Q: The target is a UVR domain-containing protein from a Spirochaetota bacterium, possibly just one domain of it: MLQYRPYIRRMNAISKAMVLLGKEDTSRAMKELEKGMADIEALPPVSTAIFEFEKIRSIQHISQVISQMKSAESGSQVMKGFKERLSEELSRAIESEDYERAAGIRDRLRKLS

The starting design is an 82-residue minibinder: MSLIELARKIKRRVRRFRRKHGPDDPRVRDYETLVDALIVALDHNEEAEKRIKSPKNKRIYRILKKFFYQSVREFYDDIKNL

Modelled complex:
Amino acid sequence: MLQYRPYIRRMNAISKAMVLLGKEDTSRAMKELEKGMADIEALPPVSTAIFEFEKIRSIQHISQVISQMKSAESGSQVMKGFKERLSEELSRAIESEDYERAAGIRDRLRKLS
Amino acid sequence: MSLIELARKIKRRVRRFRRKHGPDDPRVRDYETLVDALIVALDHNEEAEKRIKSPKNKRIYRILKKFFYQSVREFYDDIKNL
């Protein structure tokens, strides 16, 4: 068991994150992955090639998962920022009674939904 | 090959290894613990996917599922010649 501890911790971390995604709790899912990686780093060493291989592979694997999740989240944040700017322009257009511009902005926001 | 089919192959290989080497072999304990963890994870993951409604979270879930499958595939590849 000792030499496969890195693999087991990786599987547990990913599985817990998947369950948390089922609850739509992406923040806790990310924290479980980060905790899993830290736990693997902290494992007492076992003098086998399998342990070292699984430790390196599991840390790299979880790191890639975290990176891809952050990339997916950043893309959503950029779109949110763009939508916020469009909503501000819509409000300004309405305040200025520029209803032609307001209608154009509203159409753009509808397309982004 | 589906994840369930892969898990069945892993379980069959570990059961055969247990018969050959006995339940007290440390490697048998390691492999059985891995199989048990795999089965629990499969049960939990299947139900979790059905509850996701957010398109963003479905995309994130598919990323997790891809890496989970890759991890199970690695285990099978390690033990398929036992």

How does it sit on the target?

A: Its second and third helices lie against a mostly helical surface. Binder I60, L64 and F68 meet a hydrophobic patch that includes target M11, I14, M18, L21 and M69. Binder S71, E74 and D78 reach polar groups around target R10, R57 and H61, while binder D30, T33 and L34 sit by the target's N-terminal end. All structures and binding outcomes here are predictions from modelling, not measurements.

Q: What does S to E at binder position 71 do?

A: It is expected to reduce affinity sharply. S71, in helix 3, hydrogen-bonds to target R10 and H61. Glutamate keeps the H61 bond and forms a salt bridge with R10, but binder F67 loses its backbone bond to H61, and binder D78 its salt bridge to target R57. The longer side chain may displace its neighbours.

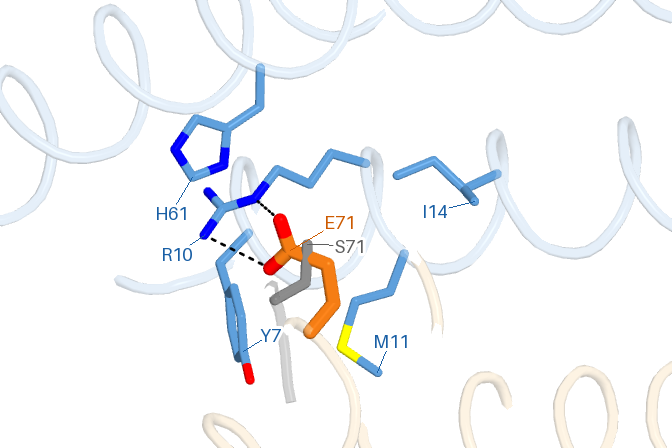
S to E at position 71, with the old side chain gray, the new one orange, and target Y7, R10, M11, I14 and H61 blue. Dashes in these pictures mark polar contacts in a single prediction; the text counts only contacts that most of the models share.

Q: And L to W at position 64?

A: This swap is predicted to be very damaging. L64, in helix 3, rests against target A17, M18, L21 and M69. Tryptophan keeps these and also reaches target A29, L33 and V65, but binder N57 loses its hydrogen bond to target T26. The ring is probably too bulky to settle comfortably.

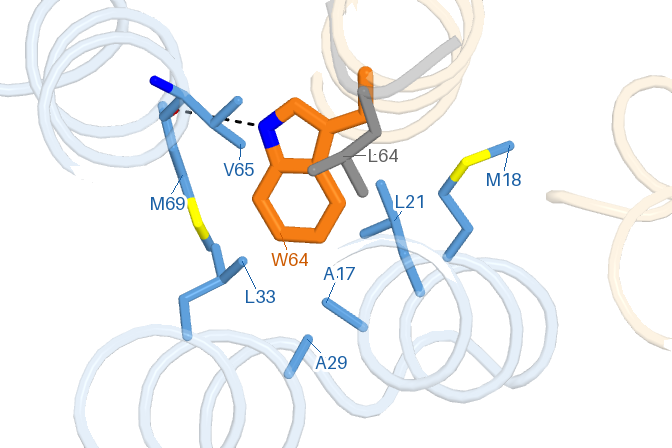
L to W at position 64, among target A17, M18, L21, L33 and M69.

Q: What about L to R at the same position?

A: Arginine is expected to reduce affinity greatly. The variant has no reliable modelled placement, so its contacts are unknown. A likely cause is the cost of burying a charge in leucine's hydrophobic surroundings.

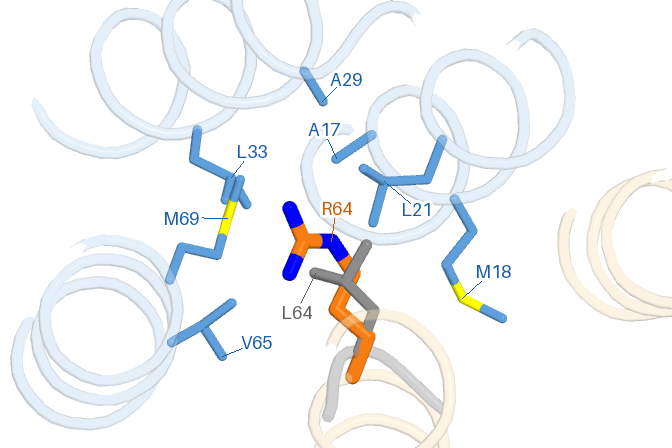
L to R at position 64, with target A17, M18, L21 and M69.

Q: How does F to T at position 67 fare?

A: It is predicted to be severely damaging. F67, in helix 3, spreads across target H61, Q64, V65 and Q68. Threonine retains only V65, and binder S71 loses its bond to target H61. A small polar group seems unable to cover this broad surface.

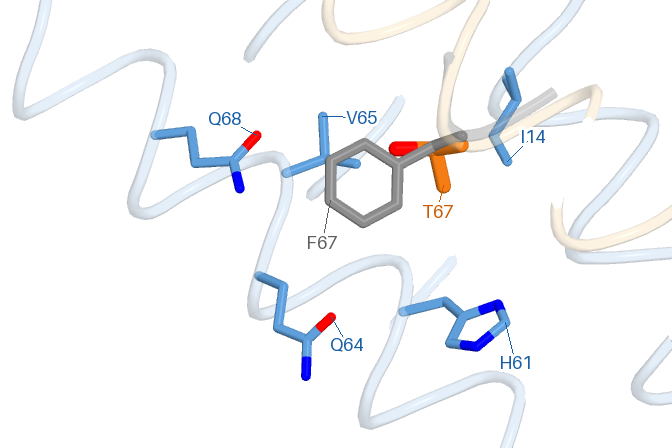
F to T at position 67, beside target H61, Q64, V65 and Q68.

Q: What happens with Y to L at position 61?

A: The swap is expected to enhance affinity, and this variant becomes the baseline. Either side chain lies against target M18 from helix 3. Around it, binder A48, R51 and L64 gain contact with target M18, G22 and I14, respectively. The binder's loop gives up backbone bonds to target E24, and L64 leaves target L21. Leucine's shape may let the helices seat better.

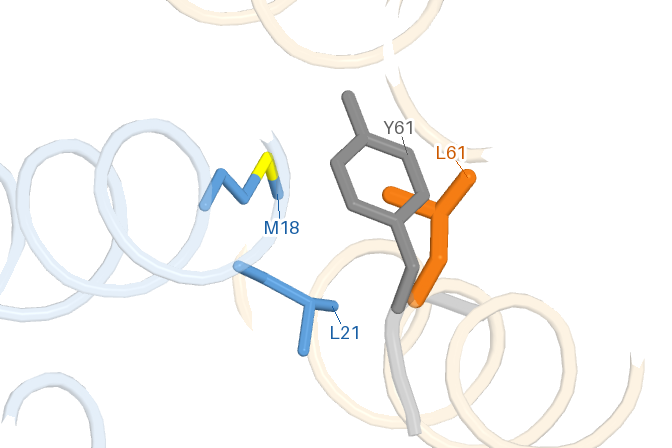
Y to L at position 61, next to target M18 and L21.

Q: From that baseline, what does I to F at position 63 do?

A: It is predicted to be highly damaging. Isoleucine, in helix 3, touches target Q68 and M69, whereas phenylalanine touches only Q68. Binder N45 also loses its hydrogen bond to target S15. The flat ring may fit poorly beside M69.

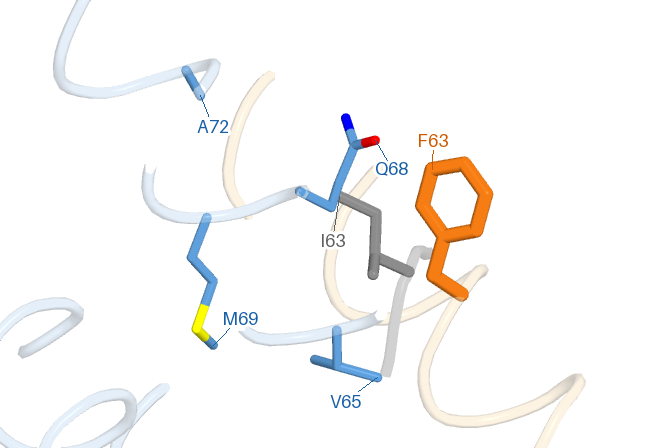
I to F at position 63, with target V65, Q68, M69 and A72.

Q: And L to I at position 64?

A: This is expected to reduce affinity. In the baseline, leucine contacts target I14, A17 and M18; isoleucine instead meets M18, L21 and M69. The hydrogen bonds from binder N45 to target S15 and binder K66 to target Q68 disappear. Since the two side chains match in size, branching appears to matter too.

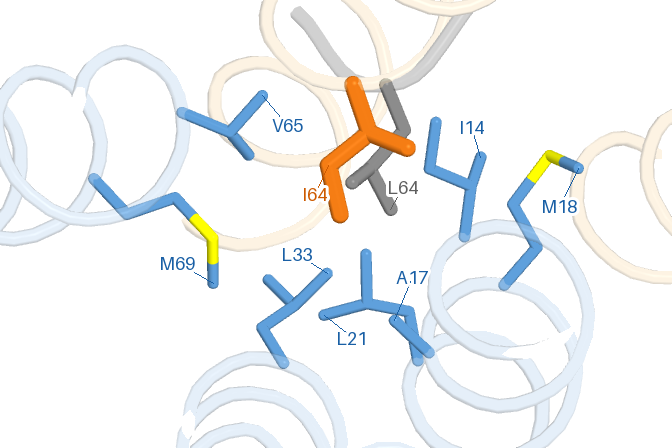
L to I at position 64, among target I14, A17, M18, L21 and M69.

Q: What about H to F at position 44 with I to S at position 63?

A: Together they are predicted to be very damaging. Position 44, in helix 2, only grazes target V19 either way. Serine hydrogen-bonds to target Q68 but gives up isoleucine's packing against Q68 and M69. That loss is a plausible cause, though the pair does not separate the swaps.

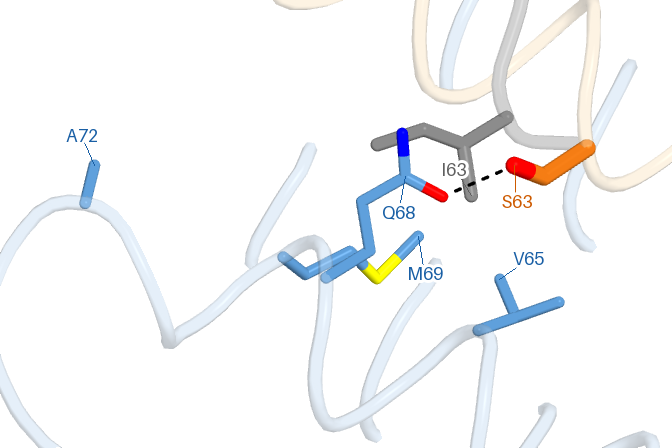
I to S at position 63, near target V65, Q68, M69 and A72.

Q: And N to R at position 57 with F to Q at position 68?

A: The pair is expected to reduce affinity steeply. In the baseline's helix 3, N57 touches target L21 and bonds to target T26, while F68 lies against target M11 and I14. The variant cannot be placed with confidence. Losing an aromatic ring from the hydrophobic patch could be responsible, as could adding a long, charged arginine.

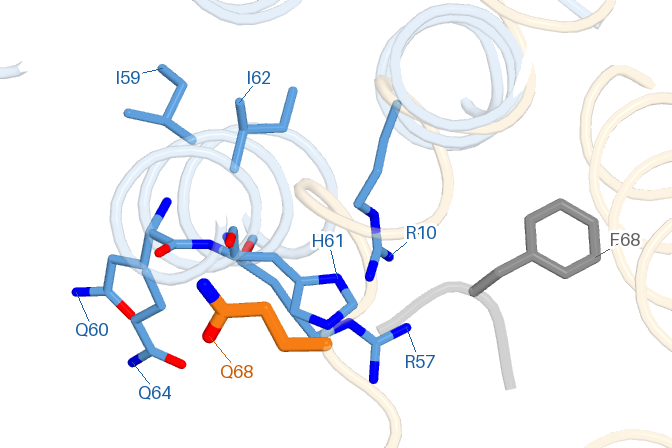
F to Q at position 68, overlaid on the baseline's pose, with target R10, R57, H61 and Q64.

Q: What comes of D to A at position 30 with T to R at position 33?

A: These helix 2 swaps are predicted to be strongly damaging together. D30 touches target M1 and Y4 and hydrogen-bonds to target Q3; alanine keeps only M1. Binder T33 also touches M1, whereas arginine finds no stable partner. This end of the interface probably loosens, despite a new contact between binder R27 and target M1.

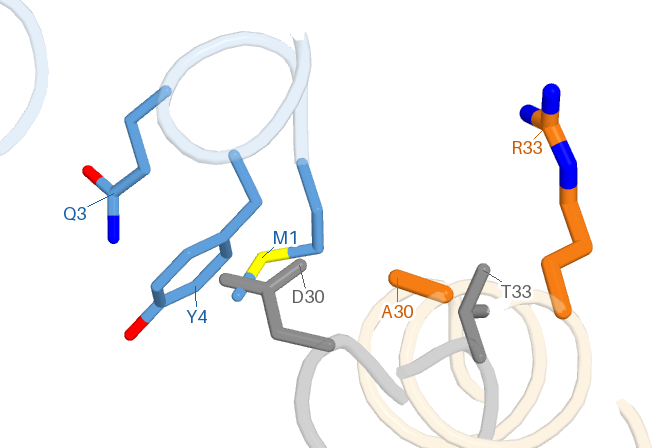
D to A at position 30 and T to R at position 33, by target M1, Q3 and Y4.

Q: How about L to M at position 34 with E to Q at position 74?

A: The combination is predicted to be advantageous, and both swaps join the baseline. In helix 2, methionine keeps leucine's contacts with target Y4, Y7 and I8, though not M1. In helix 3, glutamine replaces salt bridges to target R10 and R57 with hydrogen bonds. Binder Y31 gains packing against target Y4, and binder F67 a backbone bond to target H61. Flexible methionine may fit better, or neutral glutamine may be easier to bury, but neither can be credited alone.

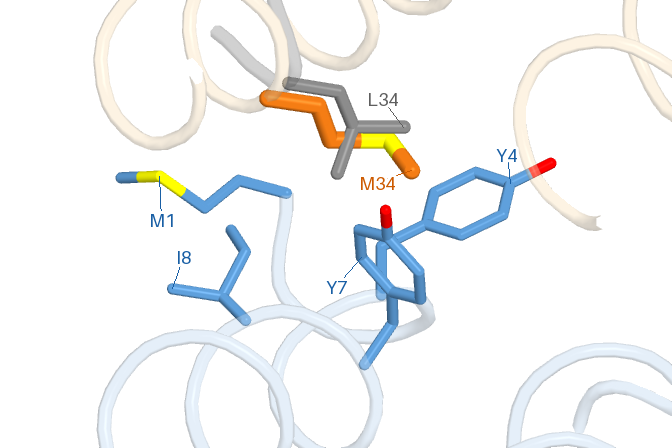
L to M at position 34, against target M1, Y4, Y7 and I8.

Q: What do H to A at position 44 and R to K at position 51 do?

A: They are predicted to be tolerated, with no clear gain, so the baseline stands. Alanine, like histidine, merely brushes target S15 and V19. Lysine, also in helix 2, preserves arginine's charge and its contact with target G22.

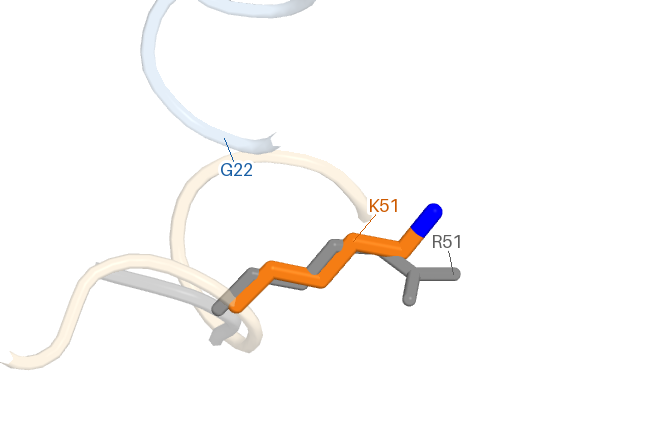
R to K at position 51, beside target G22.

Q: And F to L at position 17 with H to A at position 44?

A: Affinity is expected to stay about the same, and neither swap is kept. Position 17, in helix 1, has no lasting target contact with either side chain, and position 44 remains at the fringe.

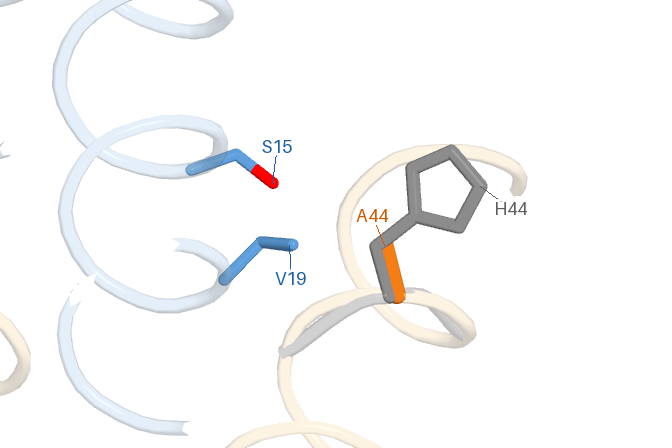
H to A at position 44, with target S15 and V19.

Q: What follows from I to L at position 60 with F to A at position 67?

A: This variant is expected to reduce affinity. Leucine, in helix 3, keeps isoleucine's contacts with target L21 and M69. Alanine only grazes target I14, H61 and V65, where phenylalanine covers H61, Q64, V65 and Q68, and binder S71 loses its bond to target R10. The missing ring is the likelier cause, given the result with threonine, but position 60 may contribute.

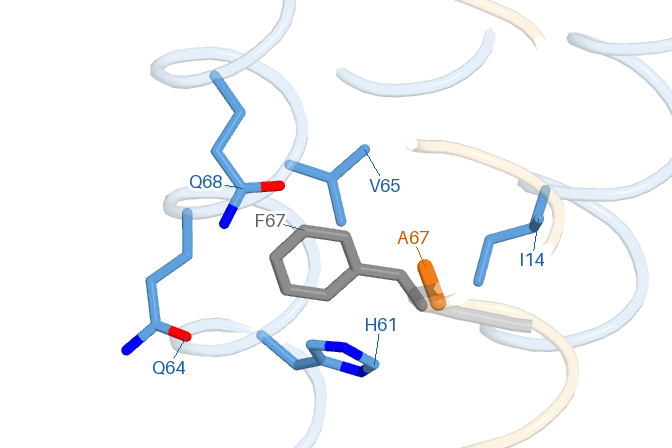
F to A at position 67, with target I14, H61, Q64, V65 and Q68.

Q: What about H to A at position 44 alone?

A: It is predicted to be tolerated, leaving the baseline unchanged. Both side chains only skim target S15 and V19, which suggests the histidine ring contributes little.

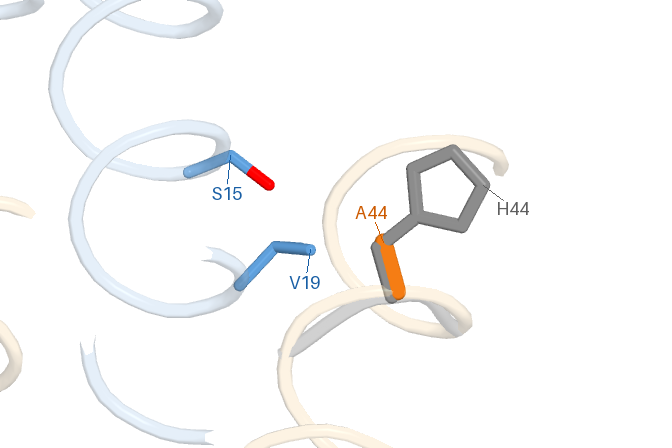
H to A at position 44, beside target S15 and V19.

Q: And L to I at position 61 with K to I at position 65?

A: Together these helix 3 swaps are expected to reduce affinity greatly. Both isoleucines lie against target M18, and the one at position 61 also reaches target L21. However, binder N45 loses its bond and packing with target S15, and binder A48 parts from target V19. Side chains branched close to the backbone may push helix 2 out of place, though neither swap is tested alone.

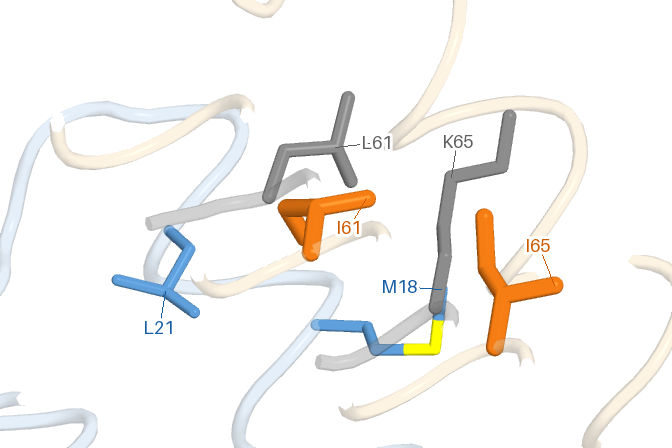
L to I at position 61 and K to I at position 65, by target M18 and L21.

Q: Which design comes out best overall?

A: The one carrying L to M at position 34, Y to L at position 61 and E to Q at position 74. Its interface is modelled with confidence, and the swaps together are expected to enhance affinity greatly over the start.

Its sequence is: MSLIELARKIKRRVRRFRRKHGPDDPRVRDYETMVDALIVALDHNEEAEKRIKSPKNKRILRILKKFFYQSVRQFYDDIKNL

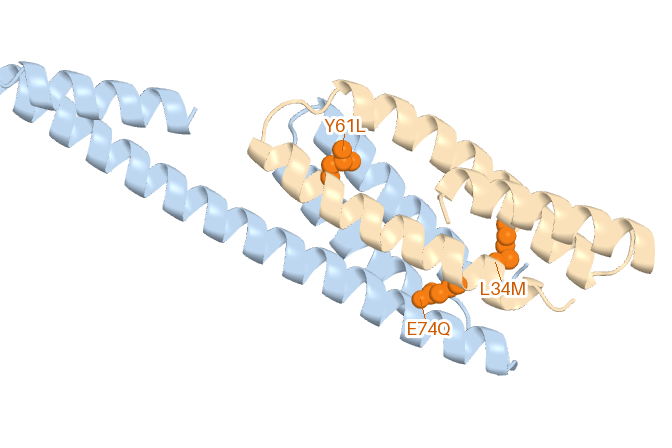
The whole final complex, with the target pale blue, the binder pale orange, and the changed binder side chains M34, L61 and Q74 as orange spheres.

Q: So what does this target want from a binder?

A: The predictions favor a closely fitted hydrophobic face on binder helix 3. That means leucines at positions 61 and 64 against target M18, isoleucine at 63 by target Q68 and M69, and phenylalanine at 67 across target H61 and V65. Phenylalanine at 68, over target M11 and I14, probably belongs with them.

Around that core, they favor a small serine at binder position 71 and, as a pair, methionine at 34 against target Y4, Y7 and I8 with glutamine at 74 facing target R10 and R57. Binder D30 and T33 seem worth keeping, as does the bond from binder N45 to target S15. Positions 17, 44 and 51 appear to allow modest changes.

They disfavor extra bulk, charge or altered branching at binder position 64, a small side chain at 67, phenylalanine at 63, glutamate at 71, and paired isoleucines at 61 and 65. On this surface, shape appears to matter more than simply adding hydrophobic contact.